The target is an RT0821/Lpp0805 family surface protein from Cupriavidus.

Target sequence: MNKAEKDELLRAINTLLDNGKDRTAAPWNYPAKGSRKEIKGTLTPLKTKTDQGQSCRQLNVRLQRAQQSGNWTGWFCKQSDGRWLSRSVSRD

Starting antibody Fv (heavy chain H: and light chain L:, each numbered sequentially; target residues take no prefix): VH: EVKLQQSGAELARPGTSVKLSCKASGYTFTSHYMQWIKQRPGQGLEWIGAVDPGDGYTRFSQKFKGKATLTADKSSSTAYMQLSSLSSEDSAVYFCARDKPSSDSLFDYAMAYWGQGTSVTVSA VL: DIVMTQSQKFMSTSIGDRVSITCKASQNFLVYVAWYQQKPGQSPKLLIYSDDDRHTGVPDRFIGSESGTDFTLTISNMQSEDLADYFCQQSGYIPPAFGAGTKLELK

Co-folded model of the target and the binder:
Amino acid sequence: MNKAEKDELLRAINTLLDNGKDRTAAPWNYPAKGSRKEIKGTLTPLKTKTDQGQSCRQLNVRLQRAQQSGNWTGWFCKQSDGRWLSRSVSRD
Amino acid sequence: EVKLQQSGAELARPGTSVKLSCKASGYTFTSHYMQWIKQRPGQGLEWIGAVDPGDGYTRFSQKFKGKATLTADKSSSTAYMQLSSLSSEDSAVYFCARDKPSSDSLFDYAMAYWGQGTSVTVSA
Amino acid sequence: DIVMTQSQKFMSTSIGDRVSITCKASQNFLVYVAWYQQKPGQSPKLLIYSDDDRHTGVPDRFIGSESGTDFTLTISNMQSEDLADYFCQQSGYIPPAFGAGTKLELK
């Protein structure tokens, strides 16, 4: 993914982690631009916990671009400035 | 102009402690994390940890938990790092750095502004 | 934790050449990469953030790019003042991680 695609995905993730319910899938898509094909995806919060004094949520991300696909699960923790930052992400 | 002014070089004996300072100016001190980085001679950069000067919240690299203590004083716009139980492995240059190259960066915690570094030498 | 690998510790180059320094991330899901220049006795200087954005005052000859898990700093017209150590860093995950560095030397 390029920077513009990452930034839009992270904006969607931050909004979803603030407002979304656990185990409720939300669609996310990035339109085709030039030679870069559309990305289709699903974002699903899975679990919510407190870890090291921070509110943390586990998120599953499934993405597809043409014949390429990916499935990631990772933890995001809310920072003191209100933003959600990733810790680590594993690819299934 | 963003400026980070670090305290002067330290010569210490093994088993003692040192406290390094980093005075910030040219921005709102409480609006950014203050990062701390170690560099041994001829070697790469190691992230030690960060402090949020707004509420004092800290994060550490696992390697530096129990070694480093990070604090911040809002009234003087100064961040501090204390290194405890010094050994020869702690001999290095220590940098403070402010993150975020732009105020509109939503996800970029790149270290845009660096202090000049403080040399710590631990010798018997 | 994200690991950043700079496999080349040293690179020989000539003034005027196009030089590419590579850094490999252990994954590229939401990884943001910064590049730093460091000269002897100095603190690091930020060159590139968010993969390809130049920091204020950085010359246009410094170009950041990404392909898969490979991140590249390219110097399109090598100058004598560009002889330095170069470090990559991921800034999207806690803890942040630095590459081991690549030193540019004259042939």

All structures and changes in binding described here were computed, not measured.

## Mutant 1

H:Tyr109→Leu with L:Asp51→Thr left predicted affinity about the same. In a shifted pose, position 109 traded Leu85 for Ser88, and the salt bridge from L:Asp51 to Lys6 became a glancing contact. L:Leu30 left Leu9, while L:Ile94 reached Val89, perhaps offsetting the losses. The starting design remained the running best.

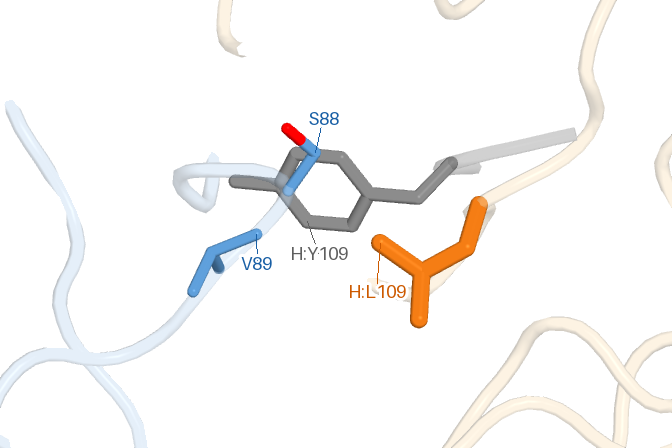
H:Tyr109→Leu near Ser88 and Val89, old binder overlaid on the new pose, with the old side chain gray, the new orange and target residues blue. These views use one predicted model apiece and draw its polar contacts as dashes; the text follows the consensus of the predictions, so the two can differ.

## Mutant 2

H:Phe107→Leu with L:Leu30→Trp ranked worse. The original residues had rested against the helical Leu10 and Leu9, respectively. The mutant could not be placed reliably, so its contacts offer no explanation.

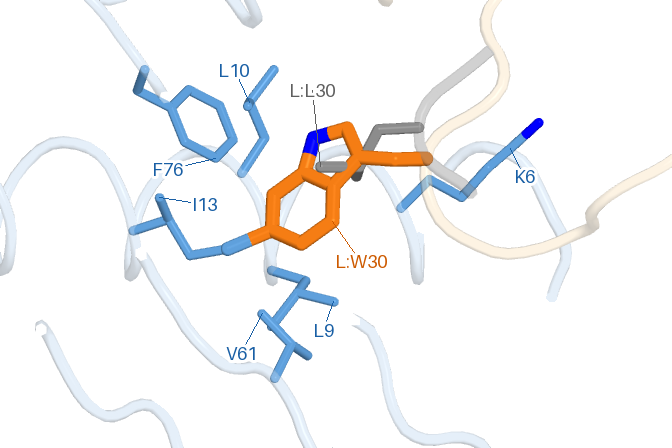
L:Leu30→Trp near Leu9, Leu10 and Ile13.

## Mutant 3

The calculation favored H:Asp55→Arg, making it the running best. This CDR-H2 aspartate had no consistent partner, and arginine only grazed Gly53 and Ser80. However, the pose shifted and H:Asp99 formed a salt bridge with Arg83, so the benefit may have been indirect.

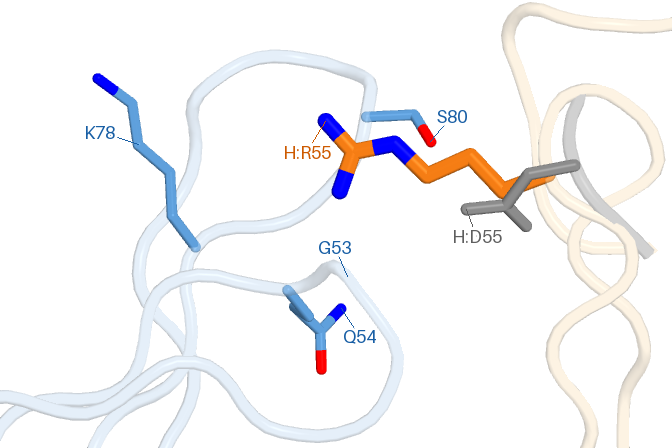
H:Asp55→Arg near Gly53 and Ser80, old binder overlaid on the new pose.

## Mutant 4

H:Asp108→Asn with L:Ile94→Glu increased predicted affinity greatly, and both swaps were carried forward. Position 108 kept its backbone hydrogen bond to Arg83. Position 94, in CDR-L3, kept its main-chain pairing with Ser86 and its packing on Arg87, but let go of Leu85. H:Arg59 gained a hydrogen bond to Gln52 and contact with Arg87. Glutamate plausibly suits the positive Arg87, though no salt bridge appeared and neither swap was tested alone.

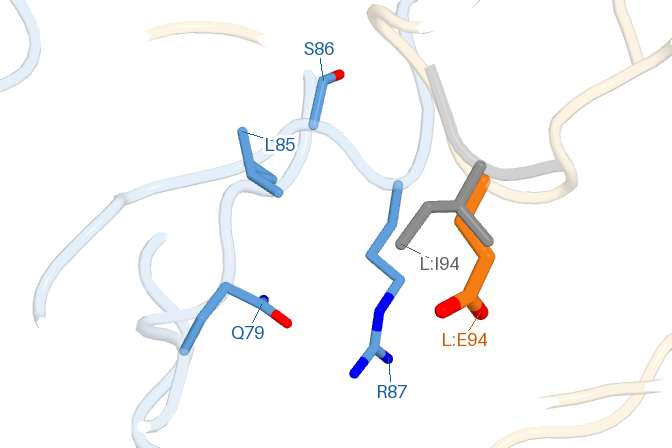
L:Ile94→Glu beside Leu85, Ser86 and Arg87.

## Mutant 5

H:Asp99→Thr made no real difference to the ranking and was not kept. The CDR-H3 aspartate had bridged to Arg83 while sitting near the like-charged Asp81. Threonine removed both attraction and repulsion, which may have cancelled out. Elsewhere, H:Ser102 reached Asp81, H:Leu106 reached Asn14 and L:Glu66 reached Asn2.

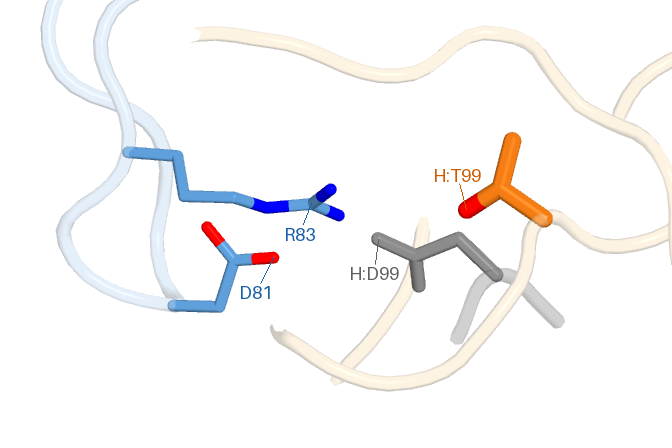
H:Asp99→Thr near Asp81 and Arg83.

## Mutant 6

H:Tyr109→Lys with L:Ser50→Ile ranked far worse. Lysine exchanged the ring's packing on Leu85 for a hydrogen bond to the Ser86 backbone, and isoleucine lost the serine's backbone hydrogen bond to Lys3. The pose moved, breaking the H:Asp99–Arg83, H:Arg59–Gln52 and L:Phe29–Val61 contacts. New H:Leu106 contacts with Ile13, Asn14 and Ser86 evidently did not compensate.

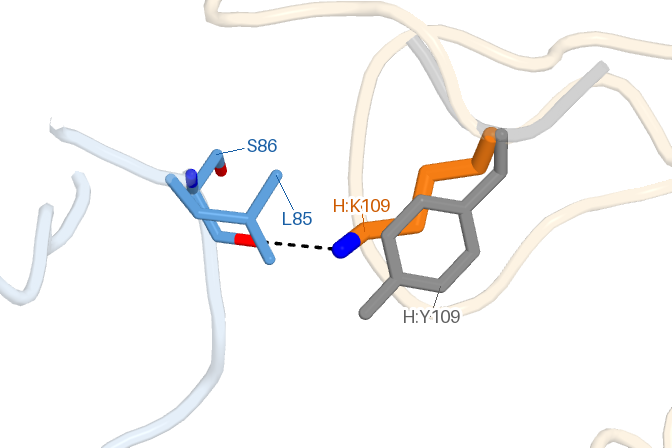
H:Tyr109→Lys near Leu85 and Ser86, old binder overlaid on the new pose.

## Mutant 7

Combining H:Asp99→Asn with the reversion H:Asn108→Asp decreased predicted affinity. Both positions gave up their bonds to Arg83, and H:Arg59 lost its hydrogen bond to Gln52. Since mutant 5 tolerated losing the salt bridge, the reversion is the likelier cause, though it was not isolated.

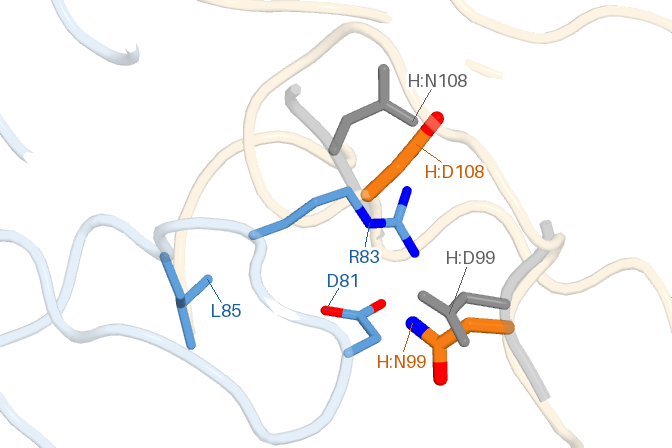
H:Asn108→Asp and H:Asp99→Asn near Asp81, Arg83 and Leu85.

## Mutant 8

H:Tyr57→Lys with H:Arg59→Tyr was strongly disfavored by the calculation. H:Tyr57 had lain against Gln52 and Gly53, hydrogen bonding to the glycine backbone; lysine only brushed them. Tyrosine at 59 still touched Gln52, but moved its hydrogen bond to Gln54 and left Arg87. Removing the like-charge pairing with Arg87 apparently could not make up for the looser hold on this loop.

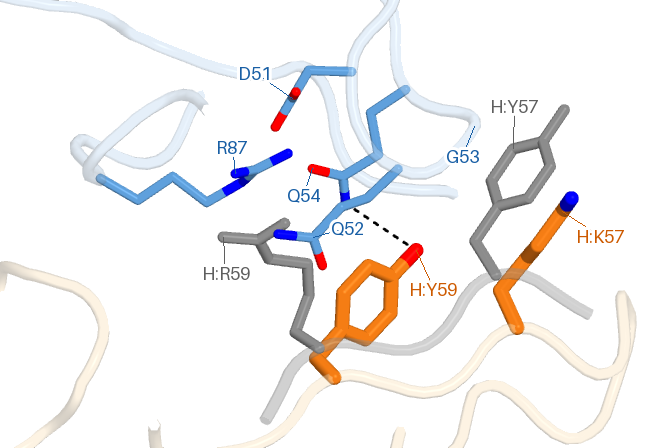
H:Arg59→Tyr and H:Tyr57→Lys near Gln52, Gly53, Gln54 and Arg87.

## Mutant 9

H:Tyr33→Asp with L:Tyr93→Asp ranked worse. H:Tyr33 had hydrogen bonded to Gln54 and packed on Gln79, whereas its replacement formed a salt bridge with Arg87. At L:93, packing on Ser86 became a hydrogen bond. The pose shifted, adding contacts with Phe76, Trp72 and Ser88 but breaking the L:Glu94–Ser86 main-chain pairing and the H:Arg59–Gln52 bond. Those losses, with the missing rings, may have outweighed the gains.

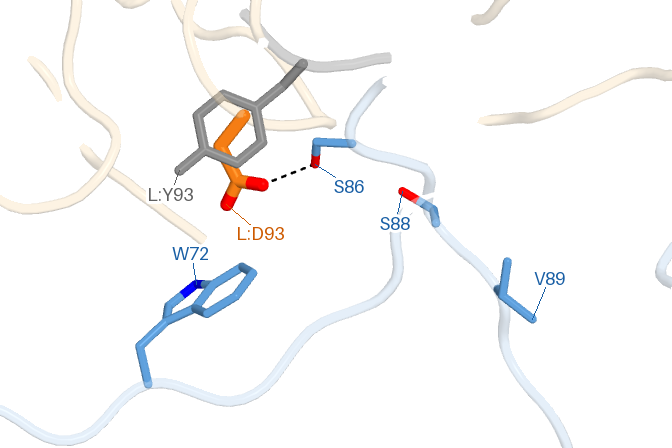
L:Tyr93→Asp near Ser86, Ser88 and Val89.

## Mutant 10

With H:Ser102→Asn, predicted affinity held steady, and the running best stood. Serine had packed against Arg83 and asparagine hardly reached it, suggesting that this contact contributed little.

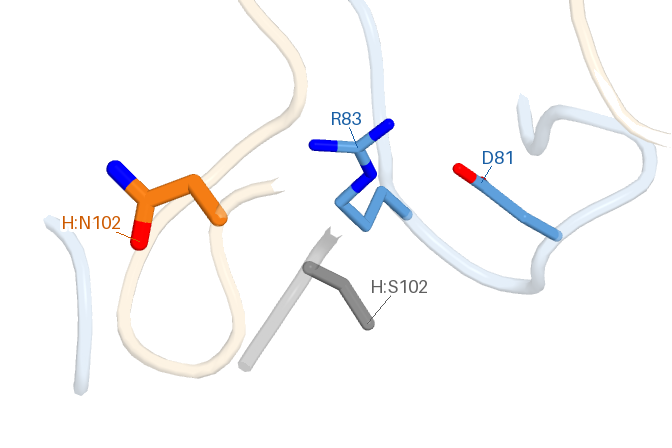
H:Ser102→Asn near Asp81 and Arg83.

## Mutant 11

H:Thr30→Ser with L:Ser50→Glu decreased predicted affinity sharply. Position H:30 had no lasting target contact either way. L:50, in CDR-L2, kept its backbone hydrogen bond to Lys3, while L:Phe29 gained Leu63 and L:Leu30 gained Leu9. These contacts do not explain the drop. One possibility is that glutamate crowded a loop already carrying L:Asp51, L:Asp52 and L:Asp53.

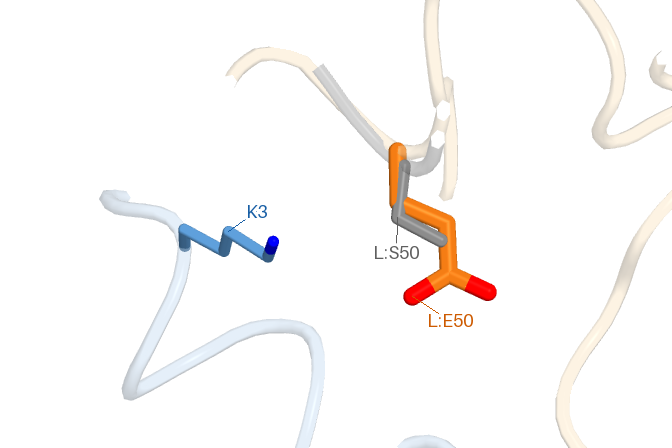
L:Ser50→Glu beside Lys3.

## Mutant 12

H:Asp99→Trp ranked better and became the running best. It gave up the Arg83 salt bridge and the repulsion from Asp81, packing instead on Gln79 and Leu85. H:Ser31 gained a backbone hydrogen bond to Ser80 and H:Arg55 bonded to the Gly53 backbone, while H:Arg59 lost its bond to Gln52. Threonine had also removed the charge, without benefit, so the large ring's packing probably made the difference.

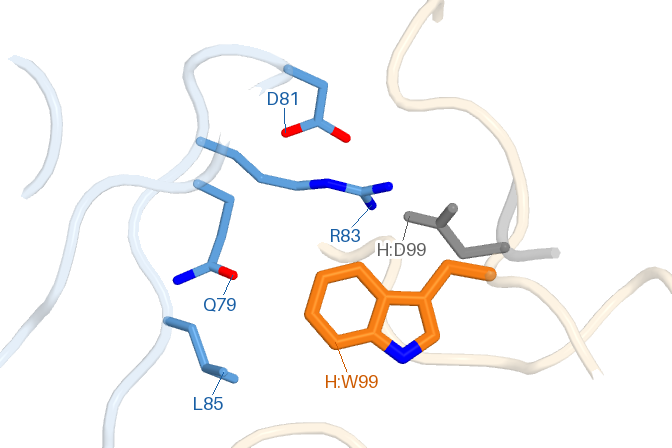
H:Asp99→Trp among Gln79, Asp81, Arg83 and Leu85.

## Mutant 13

H:Tyr109→Trp was neither favored nor disfavored, so tyrosine stayed. Both rings packed along Arg83, Trp84 and Leu85. Tryptophan added Gln79 but lost the hydrogen bond to the Trp84 backbone, seemingly an even trade.

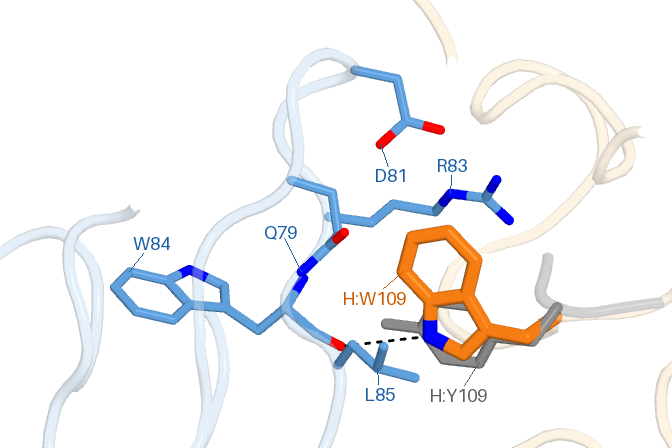
H:Tyr109→Trp near Gln79, Arg83, Trp84 and Leu85.

## Mutant 14

H:Tyr57→Thr ranked about level and was not kept. The smaller side chain drew back from Gln52 and Gly53, and H:Arg55 lost its bond to Gly53. In return, H:Tyr33 packed on Gln79 and H:Arg59 again bonded to Gln52. The ring thus looked dispensable here, so its loss alone may not explain mutant 8.

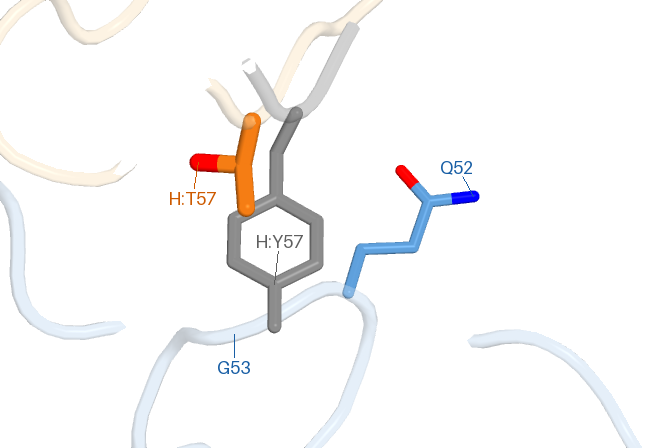
H:Tyr57→Thr beside Gln52 and Gly53.

## Mutant 15

H:Arg59→Asp with L:Ser50→Asp ranked far worse. Position 59 turned a like-charge pairing with Arg87 into a salt bridge, and L:50 kept its backbone bond to Lys3. Other contacts formed with Gln79, Gln54 and Asn14, but H:Trp99 left Gln79, and the backbone bonds from H:Ser31 to Ser80 and H:Lys100 to Arg83 disappeared. Both positions had featured in earlier large drops, so either swap could be responsible.

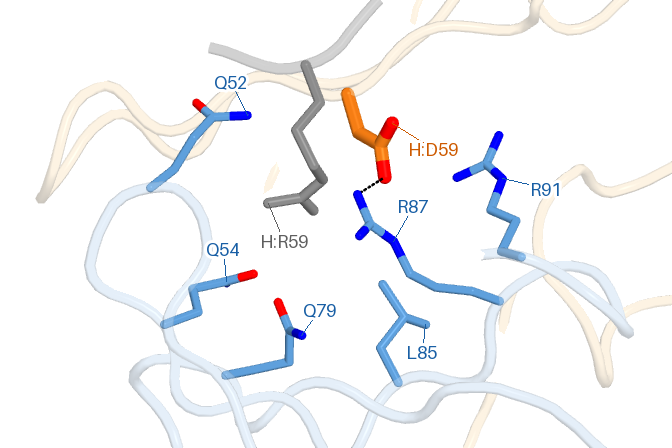
H:Arg59→Asp near Gln52, Gln54 and Arg87.

## The final design

Mutant 12 was the overall best, ranking far better than the start with a confidently predicted interface. It carried H:Asp55→Arg, H:Asp99→Trp, H:Asp108→Asn and L:Ile94→Glu.

Final sequence: VH: EVKLQQSGAELARPGTSVKLSCKASGYTFTSHYMQWIKQRPGQGLEWIGAVDPGRGYTRFSQKFKGKATLTADKSSSTAYMQLSSLSSEDSAVYFCARWKPSSDSLFNYAMAYWGQGTSVTVSA VL: DIVMTQSQKFMSTSIGDRVSITCKASQNFLVYVAWYQQKPGQSPKLLIYSDDDRHTGVPDRFIGSESGTDFTLTISNMQSEDLADYFCQQSGYEPPAFGAGTKLELK

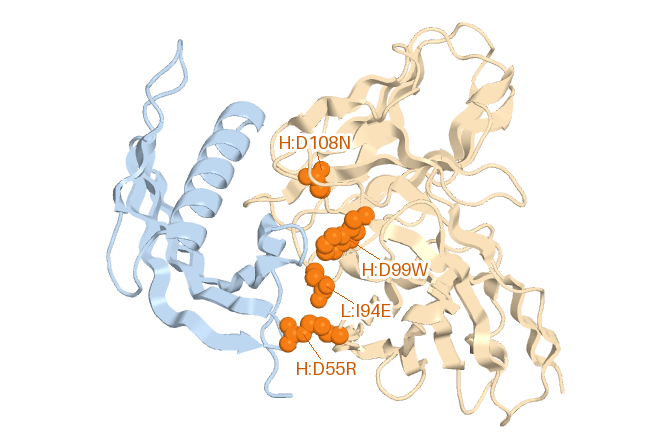
The final complex, target pale blue and binder pale orange, with side chains that differ from the start as orange spheres.

## What the predictions favor

Along the target's Gln79–Arg87 stretch, the predictions favored aromatic packing and backbone hydrogen bonds: tryptophan at H:99 against Gln79 and Leu85, tyrosine or tryptophan at H:109, and main-chain bonds from H:Lys100 and H:Asn108 to Arg83 and from L:Glu94 to Ser86. Asparagine at H:108 and glutamate at L:94 were supported as a pair. By the Gln52–Gly53 loop, arginine was favored over aspartate at H:55, while H:57 tolerated threonine.

On the helical side, the best design met Lys3 and Lys6 with the aspartates at L:51–53, although one mutant lost L:Asp51 without net cost. It covered Leu10 with H:Leu106, H:Phe107 and L:Tyr32, and Leu9, Val61 and Trp72 with L:Phe29.

The predictions argue against replacing the small L:Ser50 or H:Arg59, since every mutant that did so ranked far worse, though always with a second swap. They also argue against adding acids merely to match the target's positive charges: both mutants that gained a salt bridge to Arg87 ranked lower.